Biochemist: The target is a GCN5-related N-acetyltransferase from Hyphomicrobiales, or possibly one domain of it.

Its sequence is: MTAFANAPRPLSEADDRDGFDCGRESLNAWFRWHPWANHVSGASRVNVMTDPKSHRIFGHVTLSACQIERAYLPKPQQCNQPDPVPVLLLGQLAVDKAYQGRGHAASLLQFALKSALRVAEIVGCVGVVTHPLDGGVRGFYARWGFRDLPFDPRRTMIIRMSELEQHFGVATG

The starting minibinder is: DEDIISELLDENSPLHQRVAKALAKKYKVKPDDILLFILSYDKKKKTVTADVIRLKQDKDGEYTITKLGTEIIKV

A model of the two together, with the target as the first chain:
């Protein structure tokens, strides 16, 4: 049985990002080239999980300010909403192949959702959205209560902030 | 701290399966419907506090989320 990882933390400039391989080149390429610049600029808040012995990054997730078209929501949910609708984007969720199958993706997802709940205490936000890469990844998000935006051609998934607040408590730490 | 949390959230782990089965019996739901949302971990007591969520897909493909309760889980 292999060791479990440390809690997610913000990306640091000194982190070694080389060698990360989640099995999906678009995510590998992004993590290789873009995360530090996005993090420092404030375009995305980048969080990582590292191996406690080697300190190698084996998992990451981002949270960013985002907007979606109001027309993408189901008609009943459009009422009294601005256009575009303010949301938080959960992106770049990936786990290194060597660390997959051990619950780390769920840990990263929960960290991002807890972060979103904290942001929503002070910033207007209708929900958390994500753009899953394929059907298997969509199944993962669906298990956590994300639902398709039926009119978004990108097949965006959303969990509304009201559902997060109602059904998921936040333990203050 | 996240090591035991990841294991608990791994649906295939014996720890998850044991916990889901016990909670499903307590709340009278199916073990496969149990989702844990981790609130905190007490390393000294080796306990995890989690919201217990029932996530169930209806006949129309829509998911229903229901908070069943909050539990302290020995890990």
């Amino acid at each position: 049985m292999t060791a479990f990882a440390n809690a997610p933390r913000p990306l640091s400039e000194a982190d070694d990002r080389d060698g990360f391989d989640c099995g999906r080149e678009s995510l590998n390429a992004w993590f290789r080239w873009h995360p530090w610049a996005n993090h420092v600029s404030g375009a995305s808040r980048v969080n990582v999980m590292t191996d406690p012995k080697s300190h190698r990054i084996f998992g990451h997730v981002t949270l960013s300010a985002c907007q979606i078209e109001r027309a993408y929501l189901p008609k009943p949910q459009q009422c009294n909403q601005p256009d575009p609708v303010p949301v938080l984007l959960l992106g770049q969720l990936a786990v290194d192949k060597a660390y997959q199958g051990r619950g780390h993706a769920a840990s990263l997802l929960q960290f991002a959702l807890k972060s979103a709940l904290r942001v929503a205490e002070i910033v207007g936000c209708v929900g958390v959205v994500t753009h899953p890469l394929d059907g298997g990844v969509r199944g993962f998000y669906a298990r956590w209560g994300f639902r398709d935006l039926p009119f978004d051609p990108r097949r965006t998934m959303i969990i509304r902030m009201s559902e997060l607040e109602q059904h998921f408590g936040v333990a203050t730490g | 701290d996240e090591d035991i949390i990841s294991e608990l959230l791994d649906e295939n782990s014996p720890l998850h399966q044991r916990v889901a089965k016990a909670l499903a019996k307590k709340y009278k739901v199916k073990p496969d419907d149990i989702l844990l949302f981790i609130l905190s971990y007490d390393k000294k007591k080796k306990t995890v506090t989690a919201d217990v969520i029932r996530l169930k897909q209806d006949k129309d493909g829509e998911y229903t989320i229901t908070k069943l309760g909050t539990e302290i889980i020995k890990v």

Where does the binder sit?

Structural biologist: Against several target helices and their neighboring loops, including stretches near both ends of the chain. All the structures and binding outcomes here are predictions, with no experimental measurements behind them.

Biochemist: Binder E11, in a loop, forms a salt bridge with target R143. Is E11W an upgrade or a downgrade?

Structural biologist: A large predicted downgrade. The mutant cannot be placed reliably on the target. Tryptophan is bulky and uncharged, so losing the charge pair is a plausible cause.

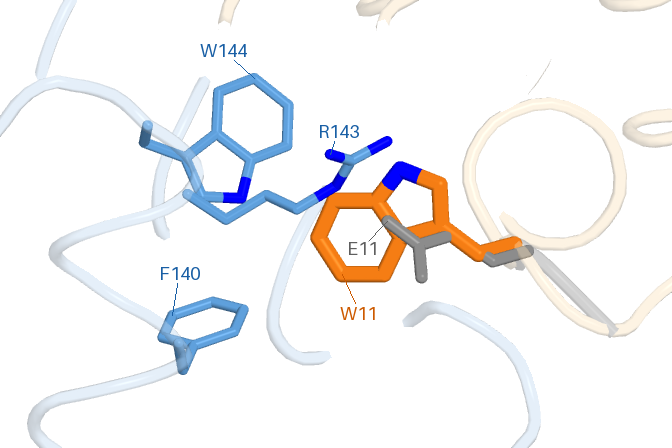
E11W overlaid on the earlier pose, with the old side chain gray, the new one orange, and target F140, R143 and W144 blue. Throughout, dashed lines are the polar contacts of just the one model drawn; the text goes by what most predictions agree on, which may be fewer bonds.

Biochemist: Binder I65, in strand 3, touches target G145, H167 and F168, and its backbone hydrogen-bonds to H167. Does I65N gain or lose affinity?

Structural biologist: It gains predicted affinity and becomes the running best. Asparagine keeps the bond and packing with H167, although binder K67 loses touch with that residue. This spot may suit a polar side chain better than a greasy one.

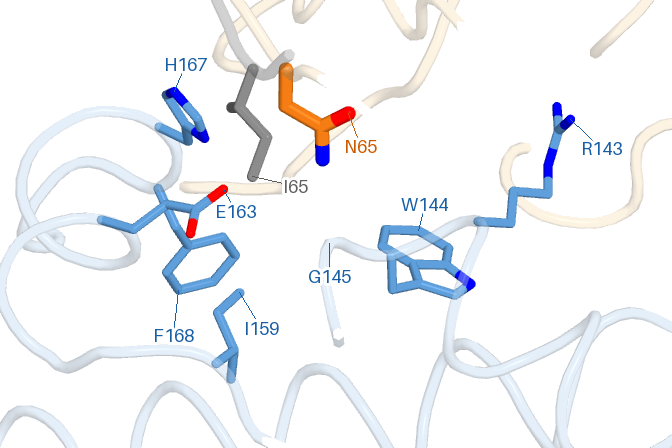
I65N with target G145, E163, H167 and F168.

Biochemist: Binder L36, in strand 1, hydrogen-bonds through its backbone to target Q110. Is L36P a gain or a loss, in your view?

Structural biologist: Seemingly a loss, as modelled. That bond survives, but binder N65 stops packing against target H167. Proline restricts the backbone and lacks an amide hydrogen, so it may distort the strand.

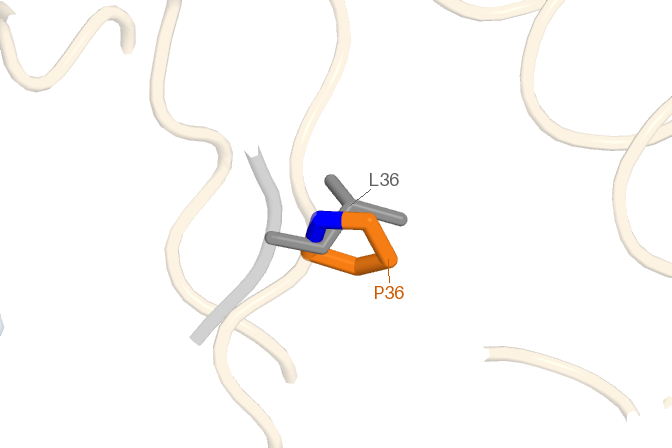
L36P, with no target residue near enough to be drawn.

Biochemist: Binder N65 has its backbone bond and packing with target H167. Were the binder to carry N65S, how would it fare?

Structural biologist: It is predicted to match the running best, so N65 stays. Serine hydrogen-bonds to target E163 and H167, while binder Y63 loses contact with target R143. Either small polar residue appears to serve here.

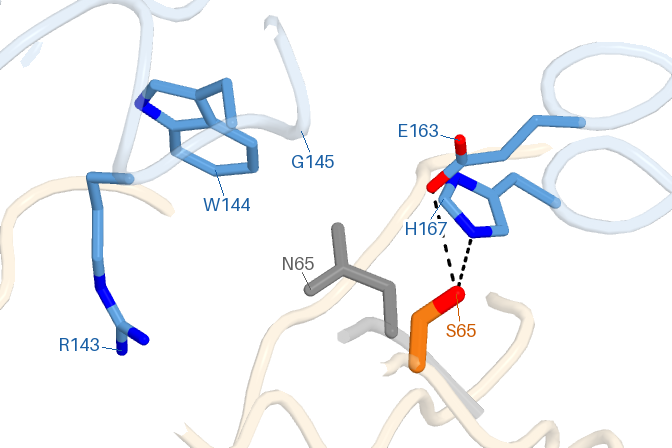
N65S with target R143, E163 and H167.

Biochemist: Binder L35, in strand 1, rests against target W144. Is L35R an upgrade or a downgrade?

Structural biologist: Neither; a predicted sideways move, and L35 stays. Arginine still touches W144 and hydrogen-bonds to the backbone of target R143, but repulsion between the neighboring positive charges may cancel that benefit.

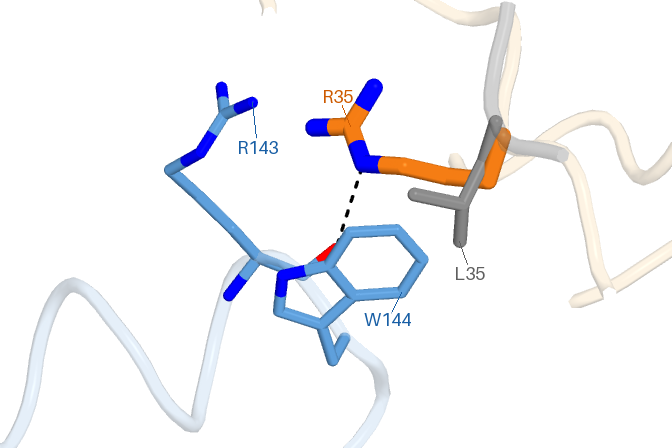
L35R with target R143 and W144.

Biochemist: Binder D3, in helix 1, touches target F4 and A5 and hydrogen-bonds to their backbone. Does D3T gain or lose affinity?

Structural biologist: Neither; computed affinity is conserved, and D3 stays. Threonine still lies against F4 and bonds to the A5 backbone, suggesting that the negative charge is dispensable.

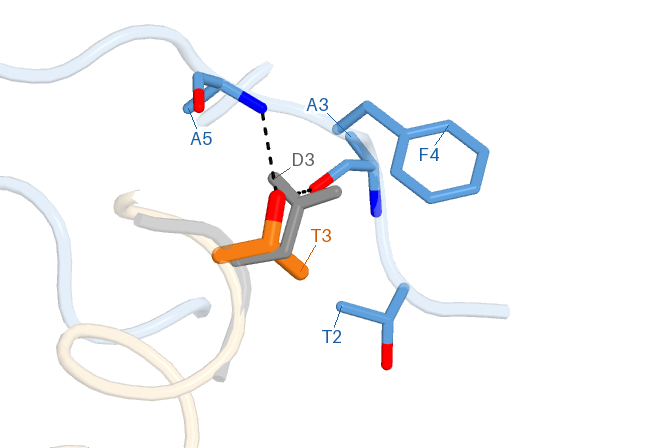
D3T with target F4 and A5.

Biochemist: Binder S6, in the same helix, nestles against target G103 and H104 and hydrogen-bonds to H104. Do you read S6N as a gain or a loss?

Structural biologist: A large loss, by the prediction. No dependable bound arrangement emerges, so the new contacts are unknown. Asparagine can also hydrogen-bond, but may be too large for the space serine occupies.

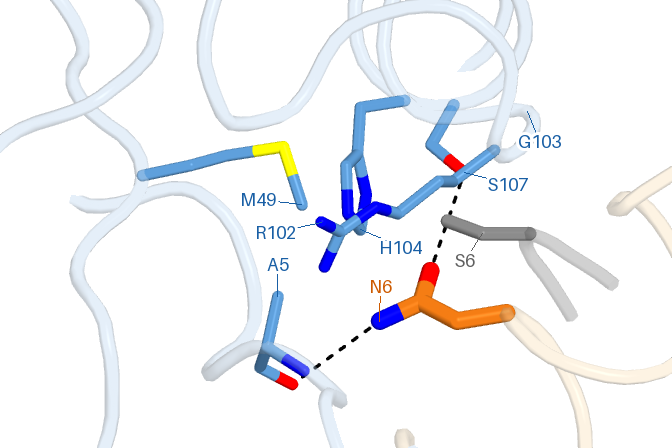
S6N with target G103, H104 and S107.

Biochemist: Binder L55, in strand 2, leans on target R143. How would a binder carrying L55A fare?

Structural biologist: It is predicted to do better, so the running best is now I65N+L55A. Alanine only grazes R143, while the backbones of binder D32 and I34 gain hydrogen bonds to it. Binder N65 loses its packing with target H167. Trimming the leucine may let the arginine reach better partners.

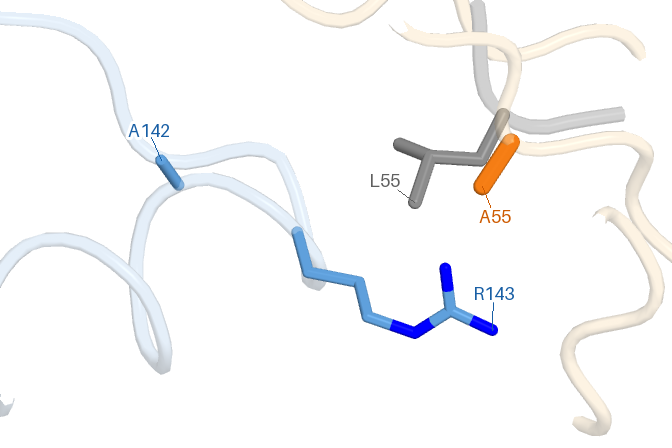
L55A with target A142 and R143.

Biochemist: Binder L35 now touches target R143 as well as W144. Is L35W an upgrade or a downgrade?

Structural biologist: A steep downgrade in predicted binding. Tryptophan touches the same residues, but the backbone bond from binder I34 to R143 disappears, and packing shifts around binder F37 and L39. The large ring probably pushes the strand out of position.

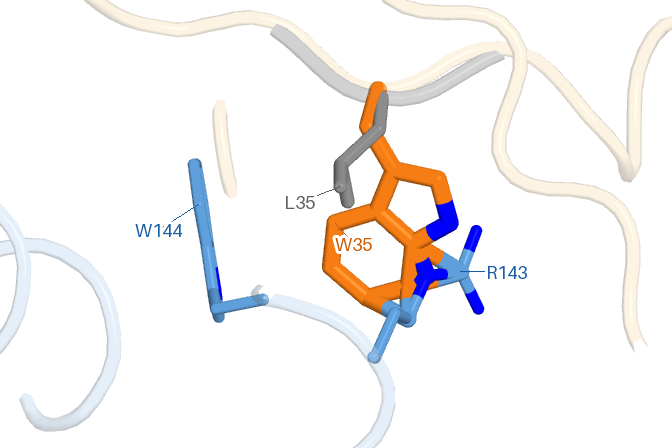
L35W with target R143 and W144.

Biochemist: Binder Y63, in strand 3, lies against target A142 and R143, with a backbone hydrogen bond to target R147. Does Y63L gain or lose affinity?

Structural biologist: It loses a great deal of predicted affinity. Its placement is too uncertain to assign contacts. Leucine may be unable to replace the broad, flat surface that tyrosine offers the target.

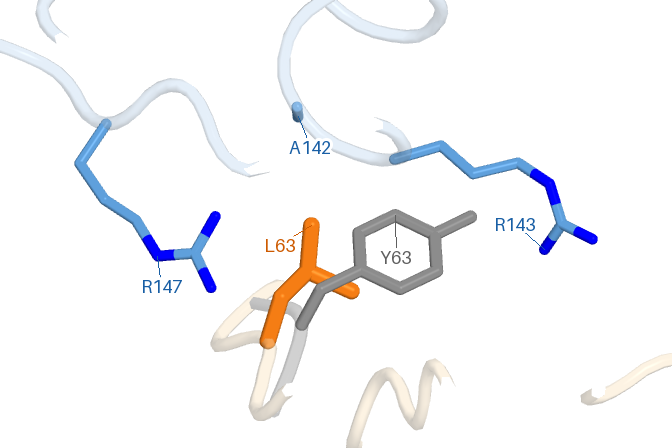
Y63L overlaid on the earlier pose, with target A142, R143 and R147.

Biochemist: Binder D10, in a loop, touches target R102. Would you call D10N a gain or a loss?

Structural biologist: Seemingly neither; the prediction is a wash, and D10 stays. Asparagine keeps that contact and adds a hydrogen bond to the backbone of target G101. Despite the nearby arginine, a negative charge does not appear essential.

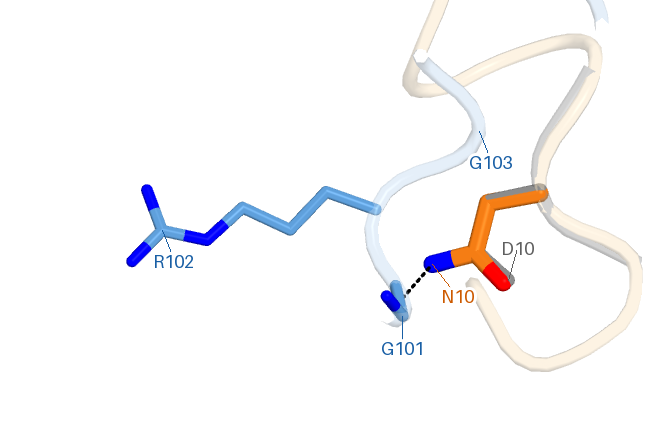
D10N with target G101, R102 and G103.

Biochemist: Binder F37, in strand 1, sits among target W144, H167 and F168. Were the binder to carry F37V, how would it compare?

Structural biologist: It is expected to bind worse than the running best. Valine reaches only F168, and binder L39 loses its contact there. A new salt bridge from binder E62 to target R147 does not compensate. Valine is probably too short to fill this aromatic patch.

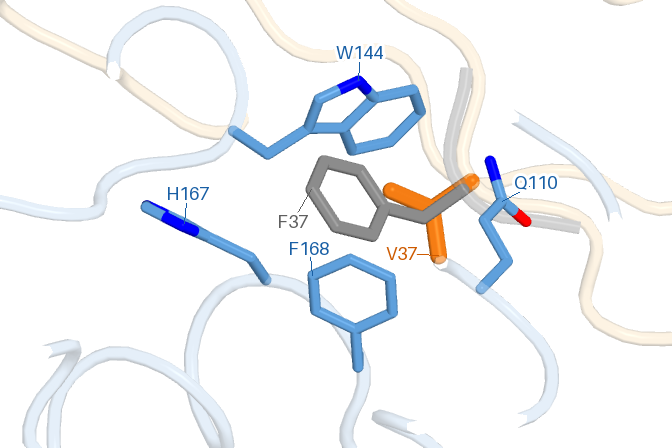
F37V with target W144, H167 and F168.

Biochemist: With L55A in place and binder L35 against target R143 and W144, is L35R an upgrade or a downgrade?

Structural biologist: Here it is a predicted downgrade. Arginine keeps that packing and again bonds to the R143 backbone, bringing like charges close. However, binder D32, I34 and N65 lose their hydrogen bonds to R143. The change may cost more now because there is a network to disrupt.

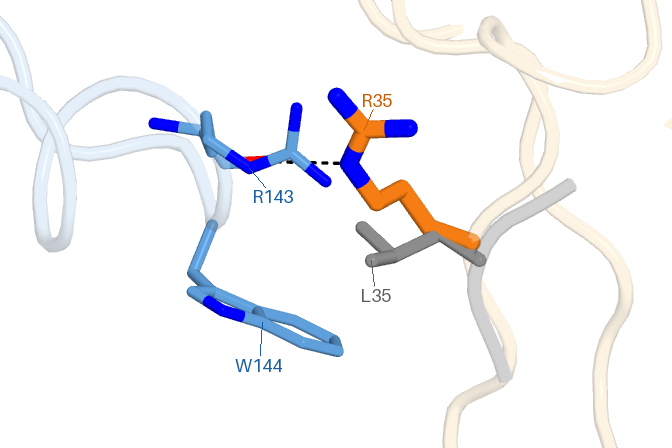
L35R with target R143 and W144.

Biochemist: Binder S6 still fits against target G103 and H104, hydrogen-bonding to H104 and S107. Does S6M gain or lose affinity?

Structural biologist: Computed affinity falls sharply. Methionine touches target M49, H104 and S107 but makes none of those bonds, and binder L9 loses contact with target A106 and Q110. Together with S6N, this suggests a tight spot suited to a small hydroxyl side chain.

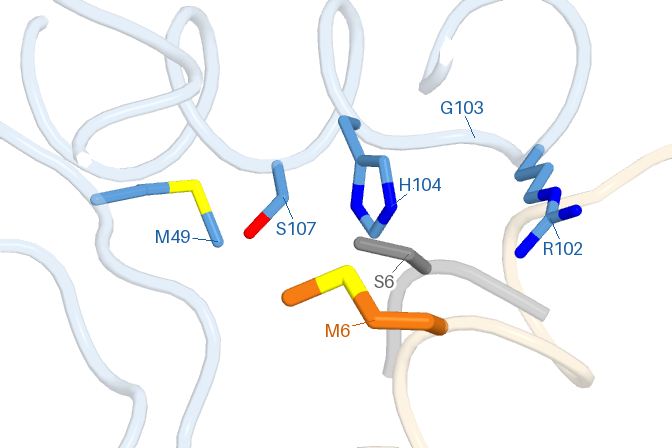
S6M with target M49, G103, H104 and S107.

Biochemist: Binder D51, in strand 2, contacts target H167. Is D51N a gain or a loss, as you see it?

Structural biologist: Seemingly a gain in modelled binding, making I65N+L55A+D51N the running best. Asparagine keeps the contact and hydrogen-bonds to the backbone of target H167 and G169. Binder K67 also bonds to the G169 backbone, though binder L9 loses touch with target Q110. Unlike aspartate, the amide can donate hydrogen bonds to backbone carbonyls, which may explain the gain.

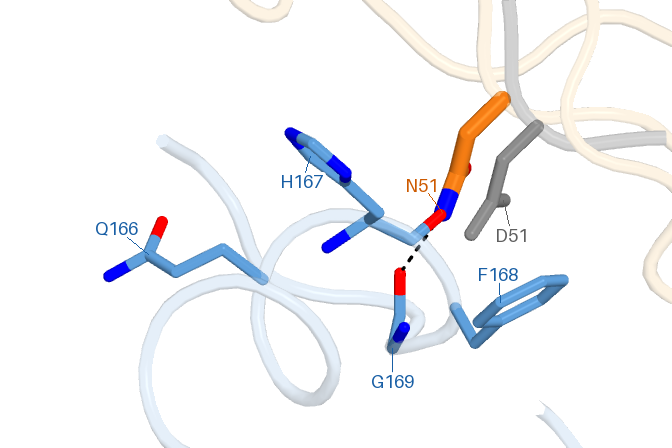
D51N with target Q166, H167, F168 and G169.

Biochemist: Binder D3 now just rests against target F4. How would a binder with D3H fare?

Structural biologist: Likely on par with the running best, by the prediction, so D3 stays. Histidine touches target F58 and H104 instead, while binder E2 loses contact with target A5 and N6. It looks like an even trade.

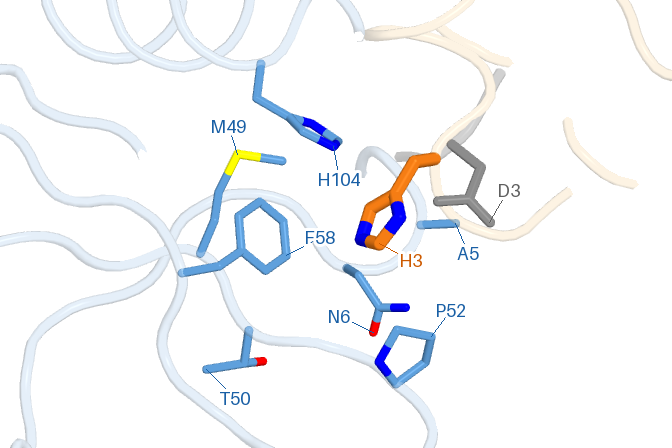
D3H with target A5, N6, F58 and H104.

Biochemist: From that same contact between binder D3 and target F4, is D3T an upgrade or a downgrade on this running best?

Structural biologist: Neither; another predicted sideways move, and it is not kept. Threonine holds on to F4, and both it and binder E2 gain hydrogen bonds to the backbone of target A5. The contacts do not explain why this brings no benefit.

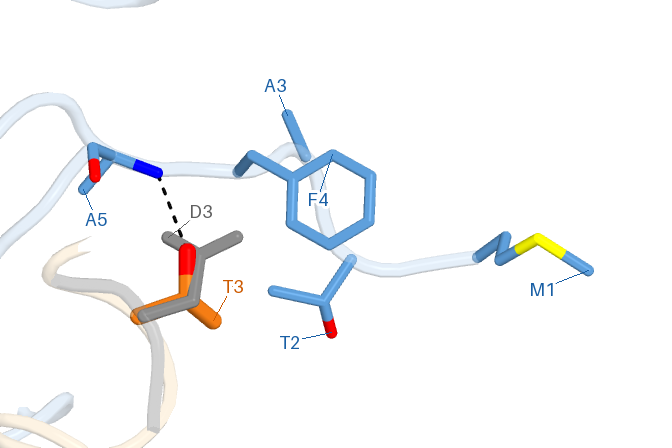
D3T with target A3, F4 and A5.

Biochemist: Which design is best overall?

Structural biologist: The I65N+L55A+D51N mutant, which is predicted to bind far better than the start and has a confidently modelled interface.

Its sequence is: DEDIISELLDENSPLHQRVAKALAKKYKVKPDDILLFILSYDKKKKTVTANVIRAKQDKDGEYTNTKLGTEIIKV

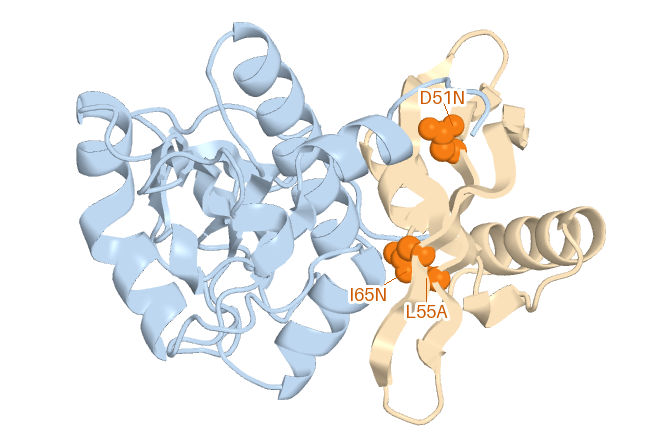
The whole final complex, with the target pale blue, the binder pale orange, and the side chains changed by I65N+L55A+D51N as orange spheres.

Biochemist: What does this target want from a binder?

Structural biologist: The predictions favor a close fit around target R143: an acidic side chain at binder position 11, an aromatic one at 63, and a moderately sized hydrophobic one at 35. A small residue at 55 seems to leave R143 room to reach the binder's backbone.

Elsewhere they favor serine at binder position 6 against target H104, and phenylalanine at 37 among target W144, H167 and F168. Neutral polar side chains do well at binder positions 51 and 65. The backbone of binder strand 1 also bonds to target Q110 and K114, while binder positions 3 and 10 tolerate the changes tried.

They argue against enlarging binder S6, putting proline at 36, placing tryptophan or arginine at 35, replacing the E11 salt bridge with bulk, or trading the rings of F37 and Y63 for smaller aliphatic side chains.